Side-chain choices for a minibinder against a Toprim domain protein

The most distinctive residue at this site is a target glutamate, which sits on a helix with three binder side chains gathered against it. The target is a Toprim domain-containing protein from Candidatus Thermoplasmatota, and the binder is an 87-residue minibinder. Every structure and binding outcome here comes from computation, not experiment.

Target sequence: MDYKECLEEVEKAIQELRNLNENIPIIVEGEKDVEALRFLGIGGIILPLHSGKNIVNFCDSIALQYKEIIVLTDWDKKGWKLTKAIERNLKGRTKCITDFHLIFAKHMGVKSVEGIPSYLKKIKDKLARRR

Starting binder: QLSLGEQFKAFLERLLPSESAEPLRQQLLIAYYEAEARARQLAKRLSAELGQGAIDQAILQRLYQEAFERMKREAREAAERWRRQQQ

Predicted complex (target, then binder):
């Protein structure tokens, strides 16, 4: 894994997320994911699913208020299933942006949104020291 | 232990325990996170007015707490209206 390329792509994605989130809510799995995105300077509306148990009711509420959302669940088996359930339930009502899920899955050595800040710090430290 | 968001979710479950209230609980929970984001945006503006490059944590925590208490009051009012409609 090229740490310099990883850092560049992930930081570019984070900046784009920050910009889009000014007007578009981000859906995450839980409160620790909210905290992680806040640490990264993402300051708009972030909505945790918590358990995902009531996904249909969550999606119905989203469709009433939002024409567009960013879906950013973890990039593990559960996270992928949640993303697909959200897309299915919102089809024809609310546009789901899932590009960031794929970008982070490609470049991150951790499986969760919660893990992004510590992983980026680890990479930055490795680049500063290894070099 | 529990974040304010988790506390608010638990509060809603106690306030509106019925399965038929689930859509209202979801709407109120979303409204809470909308209020949280507005509180953070206000904290960012106030911190910048004080010449700070980062959000002042004391201001942020106060505004989060104020939003939390306001949203509990709004949720109680919404629950009261909802219960009257069920009778």
């Amino acid at each position: 894994m090229d740490y310099k390329e990883c850092l560049e792509e992930v930081e570019k994605a984070i900046q784009e997320l920050r910009n889009l989130n000014e007007n578009i809510p981000i859906i995450v799995e839980g409160e620790k994911d909210v905290e992680a995105l806040r640490f990264l300077g993402i300051g708009g509306i972030i909505l945790p699913l918590h358990s995902g148990k009531n996904i249909v009711n969550f999606c119905d509420s989203i469709a009433l208020q939002y024409k567009e959302i960013i879906v950013l669940t973890d990039w593990d088996k559960k996270g992928w299933k949640l993303t697909k359930a959200i897309e299915r339930n919102l089809k024809g009502r609310t546009k789901c942006i899932t590009d960031f899920h794929l970008i982070f899955a490609k470049h991150m050595g951790v499986k969760s949104v919660e893990g992004i800040p510590s992983y980026l710090k680890k990479i930055k430290d490795k680049l500063a020291r290894r070099r | 232990q529990l974040s304010l968001g988790e506390q608010f979710k638990a509060f809603l479950e106690r306030l509106l325990p019925s399965e038929s209230a689930e859509p209202l609980r979801q709407q109120l929970l979303i409204a809470y996170y909308e209020a949280e984001a507005r509180a953070r945006q206000l904290a960012k503006r106030l911190s910048a007015e004080l010449g700070q490059g980062a959000i002042d944590q004391a201001i942020l925590q106060r505004l989060y707490q104020e939003a939390f208490e306001r949203m509990k009051r709004e949720a109680r009012e919404a629950a009261e209206r909802w219960r009257r409609q069920q009778q």

That glutamate is target E31, touched by binder S3, E6 and Y33. Most other contacts come from the binder's second helix, which runs from target N54, N57 and F58, across a strand carrying target L47 and P48, to target R38 and a glycine-rich loop. Each mutant is built on and compared with the template, meaning the best design so far. Mutations are all in the binder, and target residues are always labelled as such.

1. The first mutant is K9N+E22Q; binding holds about steady, per the model. In helix 1, N9 keeps little of the lysine's contact with target H50. In helix 2, Q22 still rests against target N54 but loses the hydrogen bond, and both it and Q26 lose contact with target N57. These contacts seem to matter little in this background, and the template stays.

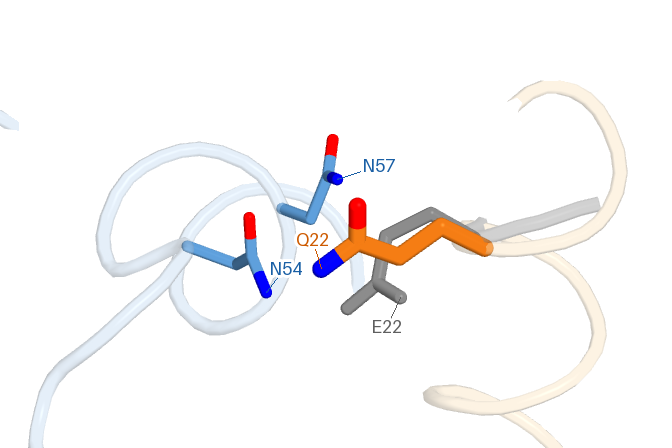
E22Q beside target N54 and N57, with the old side chain gray, the new one orange and target residues blue. Only one of the repeated predictions is pictured each time, with dashes for its possible hydrogen bonds; the description keeps to bonds found in a majority of the models.

2. R40D, in helix 2, is compared with the template, and its predicted binding is worse. Despite the like charges, R40 lies against target R38, hydrogen bonds to its backbone and also contacts target G43. Aspartate hardly reaches either residue, which suggests that a complementary charge cannot make up for lost reach.

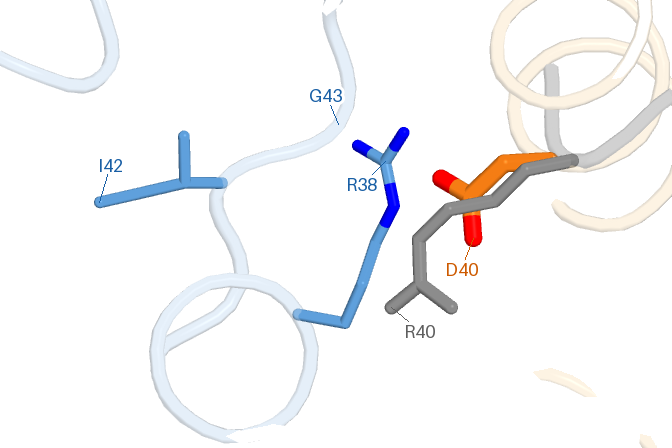
R40D with target R38, I42 and G43.

3. With Y33F, modelled binding weakens. The ring, midway along the contact face of helix 2, still sits against target E31, L47 and P48, but the hydrogen bonds to target E31 and H50 go with the hydroxyl. S3 also loses its packing against target E31. The missing hydrogen bonds are the likeliest cause.

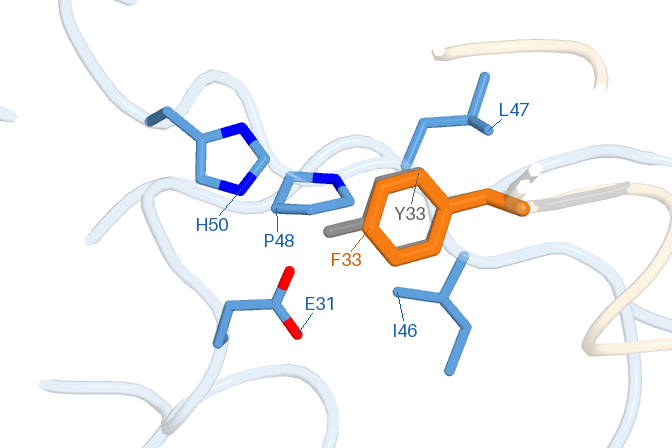
Y33F among target E31, L47, P48 and H50.

4. According to the prediction, Y33K+E34Y makes the binder far worse at holding the target. It replaces both the Y33 ring and E34, which contacts target I45 and hydrogen bonds to target Y66. The mutant cannot be placed reliably on the target, so its contacts are unknown and neither mutation can be singled out.

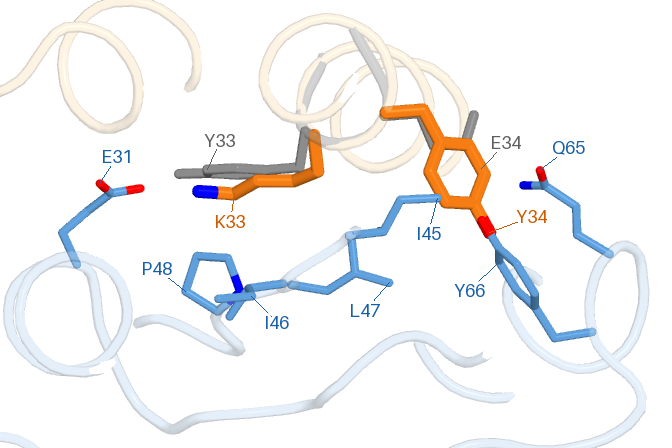
Y33K+E34Y laid onto the template's pose, near target E31, I45, L47, P48 and Y66.

5. G5N, in helix 1, is predicted to bind less strongly than the template. Glycine only grazes target E31, whereas asparagine presses against it and adds a hydrogen bond. However, S3, E6 and Y33 all lose their packing against that glutamate, so the new bond probably comes at the expense of a better overall fit.

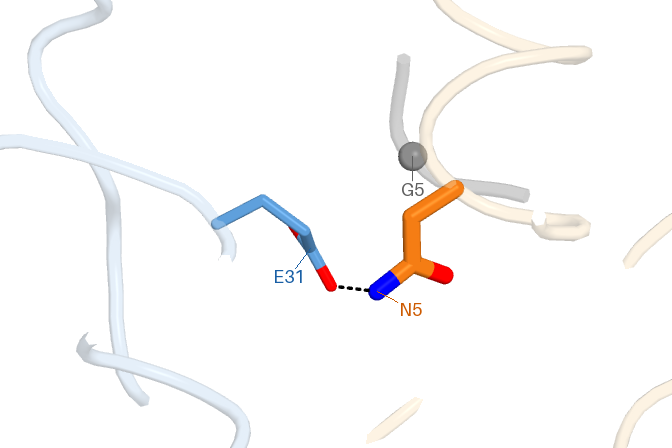
G5N next to target E31.

6. Next is Q26Y+R40Q; binding rises, per the model. In helix 2, Y26 keeps the glutamine's contacts with target N57 and F58 and extends to target N54, as a broad ring plausibly would. Q40 stays against target R38 without the charge repulsion, though it gives up the backbone hydrogen bond and the contact with target G43. New hydrogen bonds link E22 to target N57 and Q41 to the backbone of target G43. The credit cannot be divided, and both mutations enter the template.

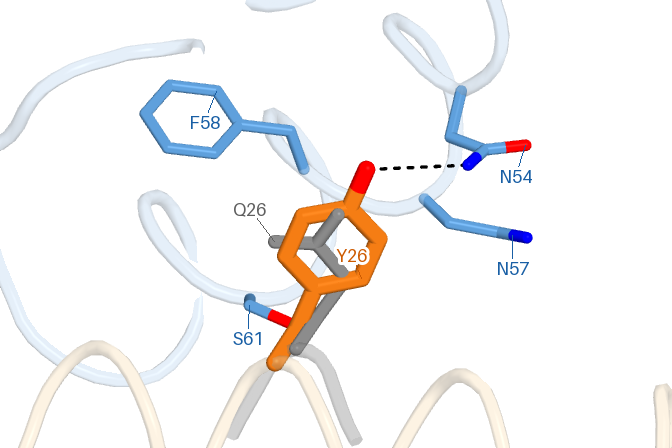
Q26Y with target N54, N57, F58 and S61.

7. G5A is assessed against this new template, and its computed binding is far worse. Alanine has as little contact with target E31 as glycine does, yet S3 and E6 come away from that residue and Y33 loses its hydrogen bond to target H50. Even a methyl group may be enough to shift how this end of helix 1 sits.

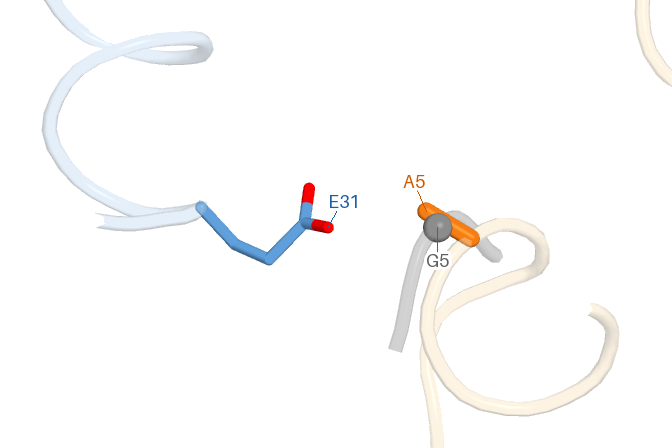
G5A next to target E31.

8. With Y26R, predicted binding weakens sharply. Arginine still touches target N57 and F58 but no longer target N54. Also lost are the E22 hydrogen bond to target N54 and the contacts of I30 with target S61 and S3 with target E31. A flexible, charged chain seems a poor substitute for a flat ring on this uncharged patch.

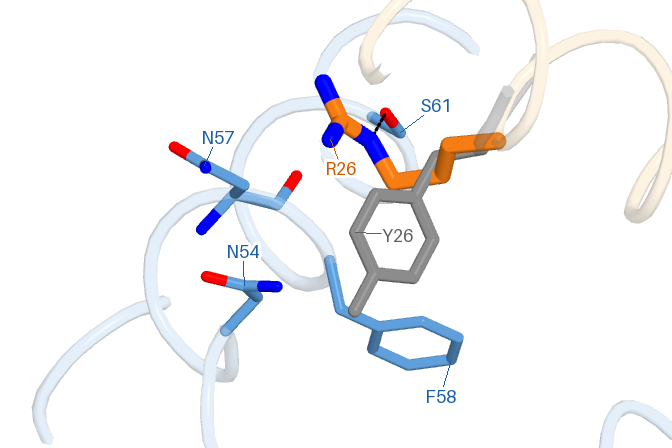
Y26R with target N54, N57, F58 and S61.

9. The prediction has E6D+E36Q holding the target less well. In helix 1, D6 still contacts target E31 but now brings its negative charge close to that carboxylate. In helix 2, Q36 trades a salt bridge with target R38 for a hydrogen bond. Repulsion at position 6 is a plausible cause, though the pair does not isolate it.

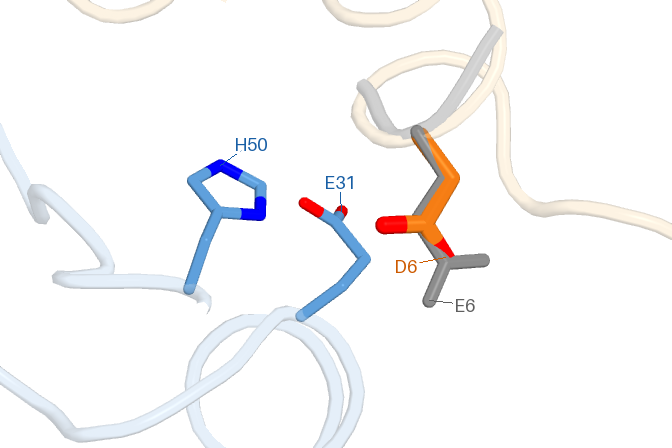
E6D near target E31 and H50.

10. E22D+E34D is expected to bind less strongly than the template. Both acids keep their charge and lose one methylene. D22 retains only its hydrogen bond to target N57, letting go of target N54, while D34 stays against target I45 but loses the bond to target Y66. Length appears to matter at one or both positions.

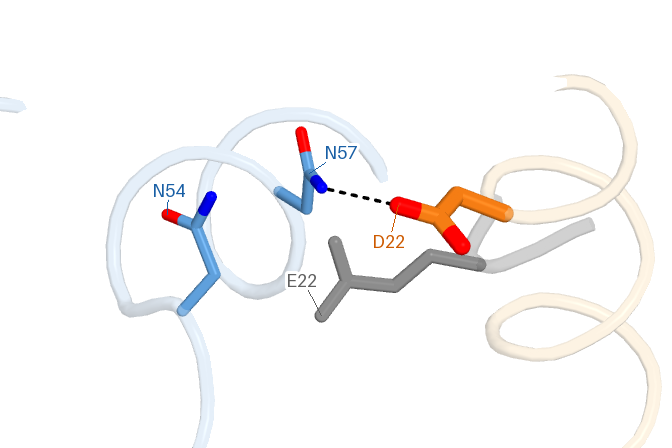
E22D beside target N54 and N57.

11. For Y26Q+Q41R, binding drops, per the model. Returning to glutamine at 26 removes that position's contact with target N54, and the E22 hydrogen bond to target N57 goes too. Further along helix 2, R41 only brushes target G43 and G44, where Q41 makes a backbone hydrogen bond. Either end of the interface could account for the drop.

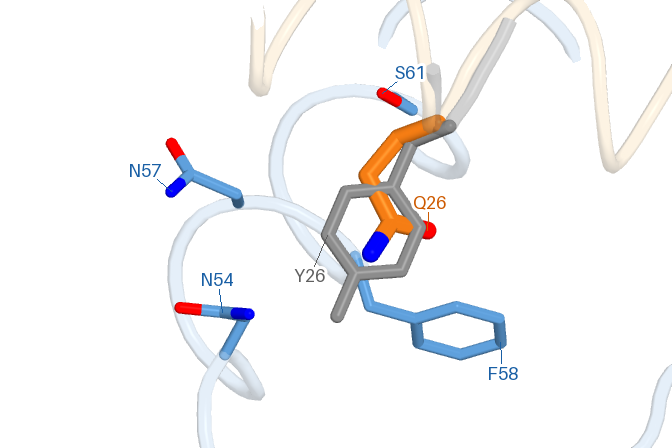
Y26Q with target N54, N57, F58 and S61.

12. Set against the template, Y33F+E34Q is judged worse in predicted binding. Q34 keeps the glutamate's contacts with target I45 and Y66 and adds a hydrogen bond to target Q65. F33 keeps the ring packing but cannot hydrogen bond to target E31 or H50. Given mutant 3, the missing hydroxyl is the likely cost.

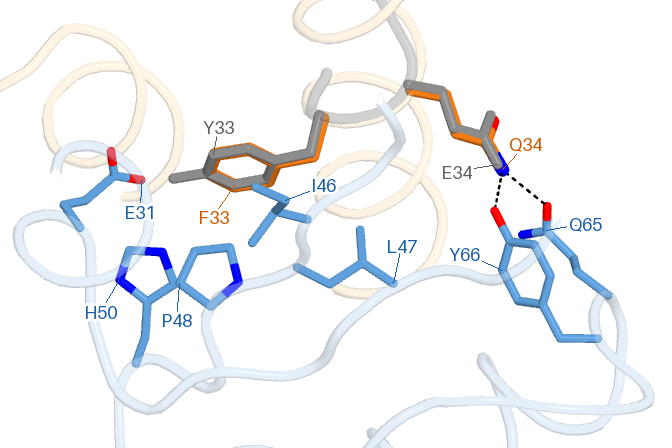
Y33F+E34Q among target E31, L47, P48, H50, Q65 and Y66.

13. With Y26A+L29K, computed binding weakens. L29, in helix 2, scarcely meets target H50, whereas lysine hydrogen bonds to it and to the backbone of target P48 and L49, and lies against target F58. Meanwhile A26 touches only target N57, and the hydrogen bonds from E22 to target N57 and Y33 to target H50 disappear. The new bonds apparently do not cover these losses.

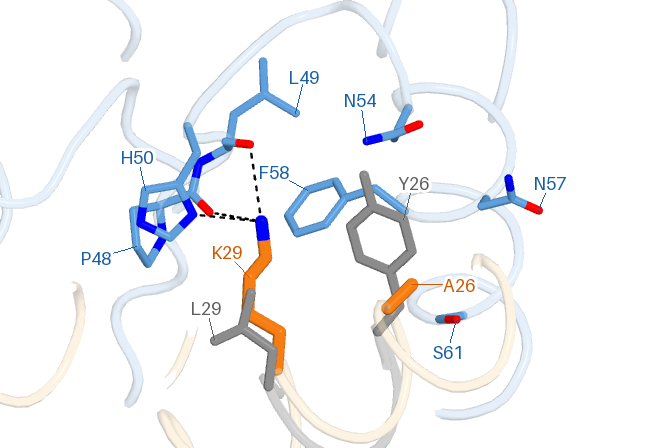
Y26A+L29K with target P48, L49, H50, N54, N57 and F58.

14. According to the prediction, Y26F+A37I leaves the binder much worse at holding the target. No reliable complex emerges, so contacts cannot explain the result. A37, in helix 2, lies against target G44 and I45, where a branched side chain may not fit, but losing the Y26 hydroxyl could also contribute.

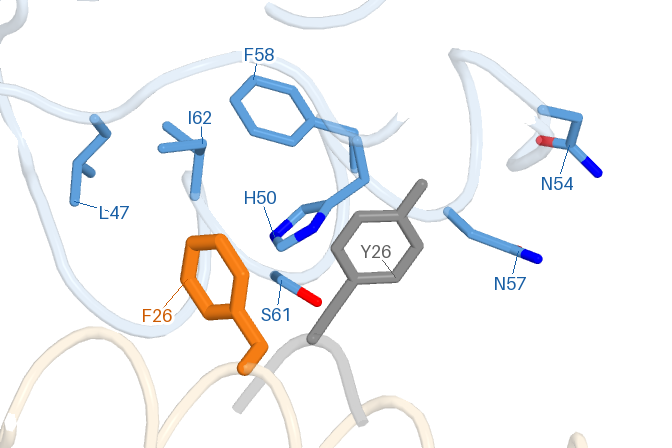
Y26F near target H50, N54, N57, F58 and S61.

15. Q40W is predicted to bind more strongly than the template. Glutamine contacts only target R38, while tryptophan also covers target G41 and G43, although A37 loses contact with target G44. Glycines leave the loop backbone exposed, which probably gives the flat indole a good surface to lie on. W40 enters the template.

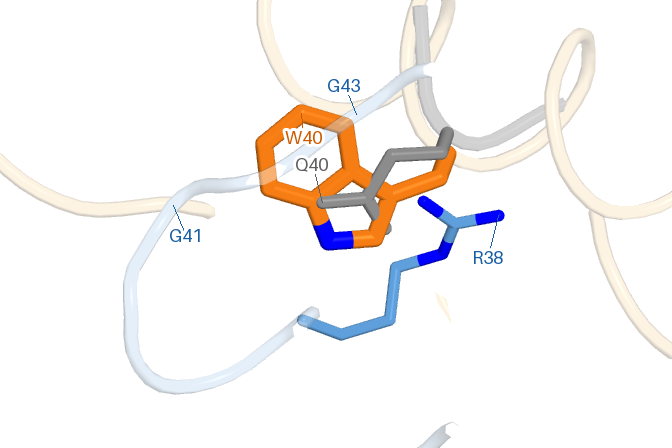
Q40W with target R38, G41 and G43.

16. Then comes W40P; binding drops steeply, per the model. Proline loses target G41 and G43 and hardly reaches target R38. Besides removing the large contact surface, it lacks the backbone NH that a helix uses for hydrogen bonding, so it may also distort helix 2.

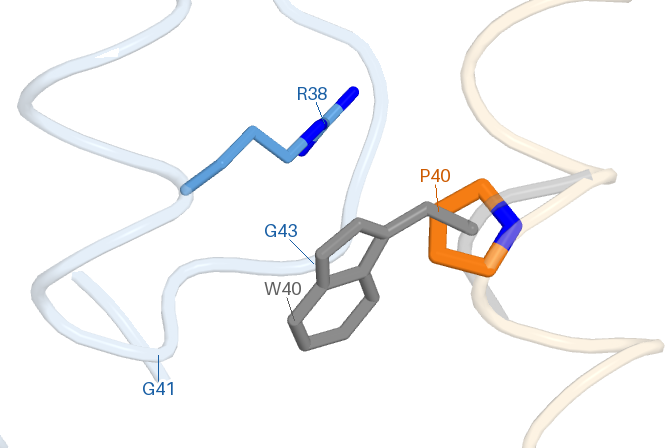
W40P with target R38, G41 and G43.

17. E36W is weighed against the template, and its modelled binding is worse. The salt bridge to target R38 is gone, and the indole only skims target V34 and R38. Unlike at position 40, the large ring seems to find no surface to settle on.

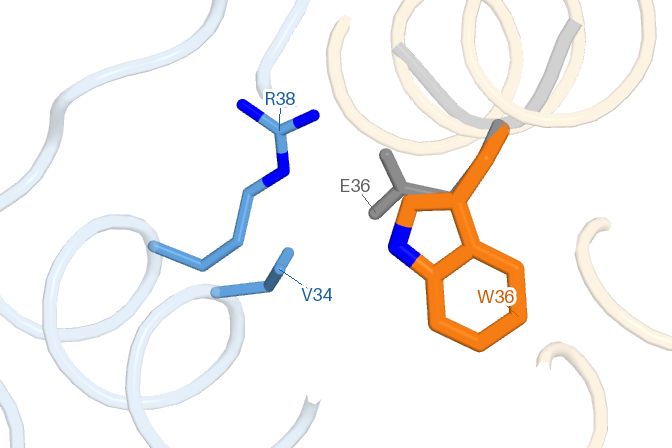
E36W near target V34 and R38.

18. With E6L+A37L, predicted binding weakens greatly. Each leucine gains a contact, L6 with target H50 and L37 with target G44. But E36 loses its salt bridge to target R38, W40 comes off target G41, and Q41 loses its hydrogen bond to target G43. These losses cluster around position 37, suggesting that bulk there pushes the helix off the loop, although E6L may share the blame.

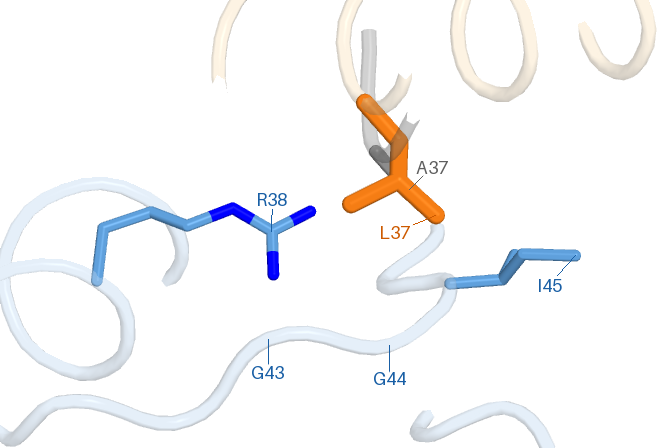
A37L with target R38, G43, G44 and I45.

19. By the prediction, E36T leaves the binder about as good at holding the target. Threonine gives up the salt bridge and makes only slight contact with target R38, while A37 regains target G44. The salt bridge therefore looks dispensable, and the cost of E36W may have more to do with bulk. The template keeps E36.

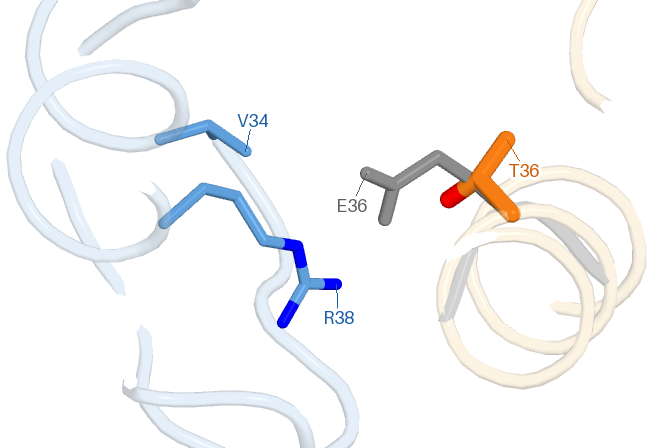
E36T near target V34 and R38.

The best design overall is mutant 15, which is Q26Y+R40W relative to the start. Its predicted binding is far better than that of the starting binder, and its interface is modelled with confidence.

Final binder: QLSLGEQFKAFLERLLPSESAEPLRYQLLIAYYEAEARAWQLAKRLSAELGQGAIDQAILQRLYQEAFERMKREAREAAERWRRQQQ

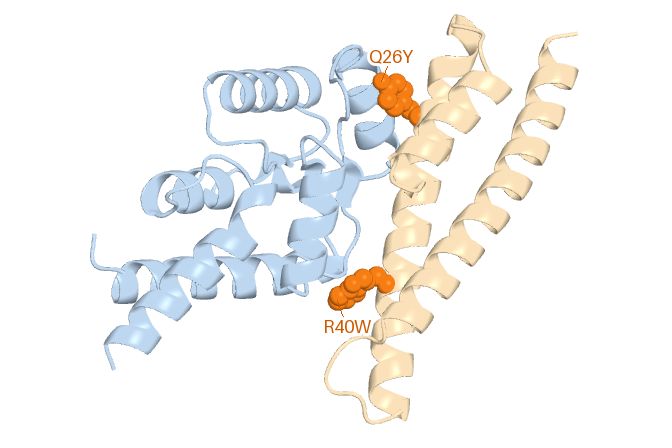
The whole final complex, with the target pale blue, the binder pale orange and side chains that differ from the start as orange spheres.

For this target, the predictions favor three aromatic residues along helix 2: tyrosine at 26 against target N54, N57 and F58, tyrosine at 33 with its hydroxyl bonded to target E31 and H50, and tryptophan at 40 over target R38, G41 and G43. They also favor glycine at 5, beside the crowded target E31. On the weaker evidence of paired mutations, they favor a small alanine at 37 and polar side chains with the right reach at 22, 34 and 41. Position 36 accepts glutamate or threonine about equally.

The changes they disfavor are adding a side chain at 5, arginine at 26, removing the hydroxyl at 33, bulk at 36 and probably 37, and aspartate or proline at 40. Be wary, too, of a new hydrogen bond that arrives with the loss of contacts the binder already makes.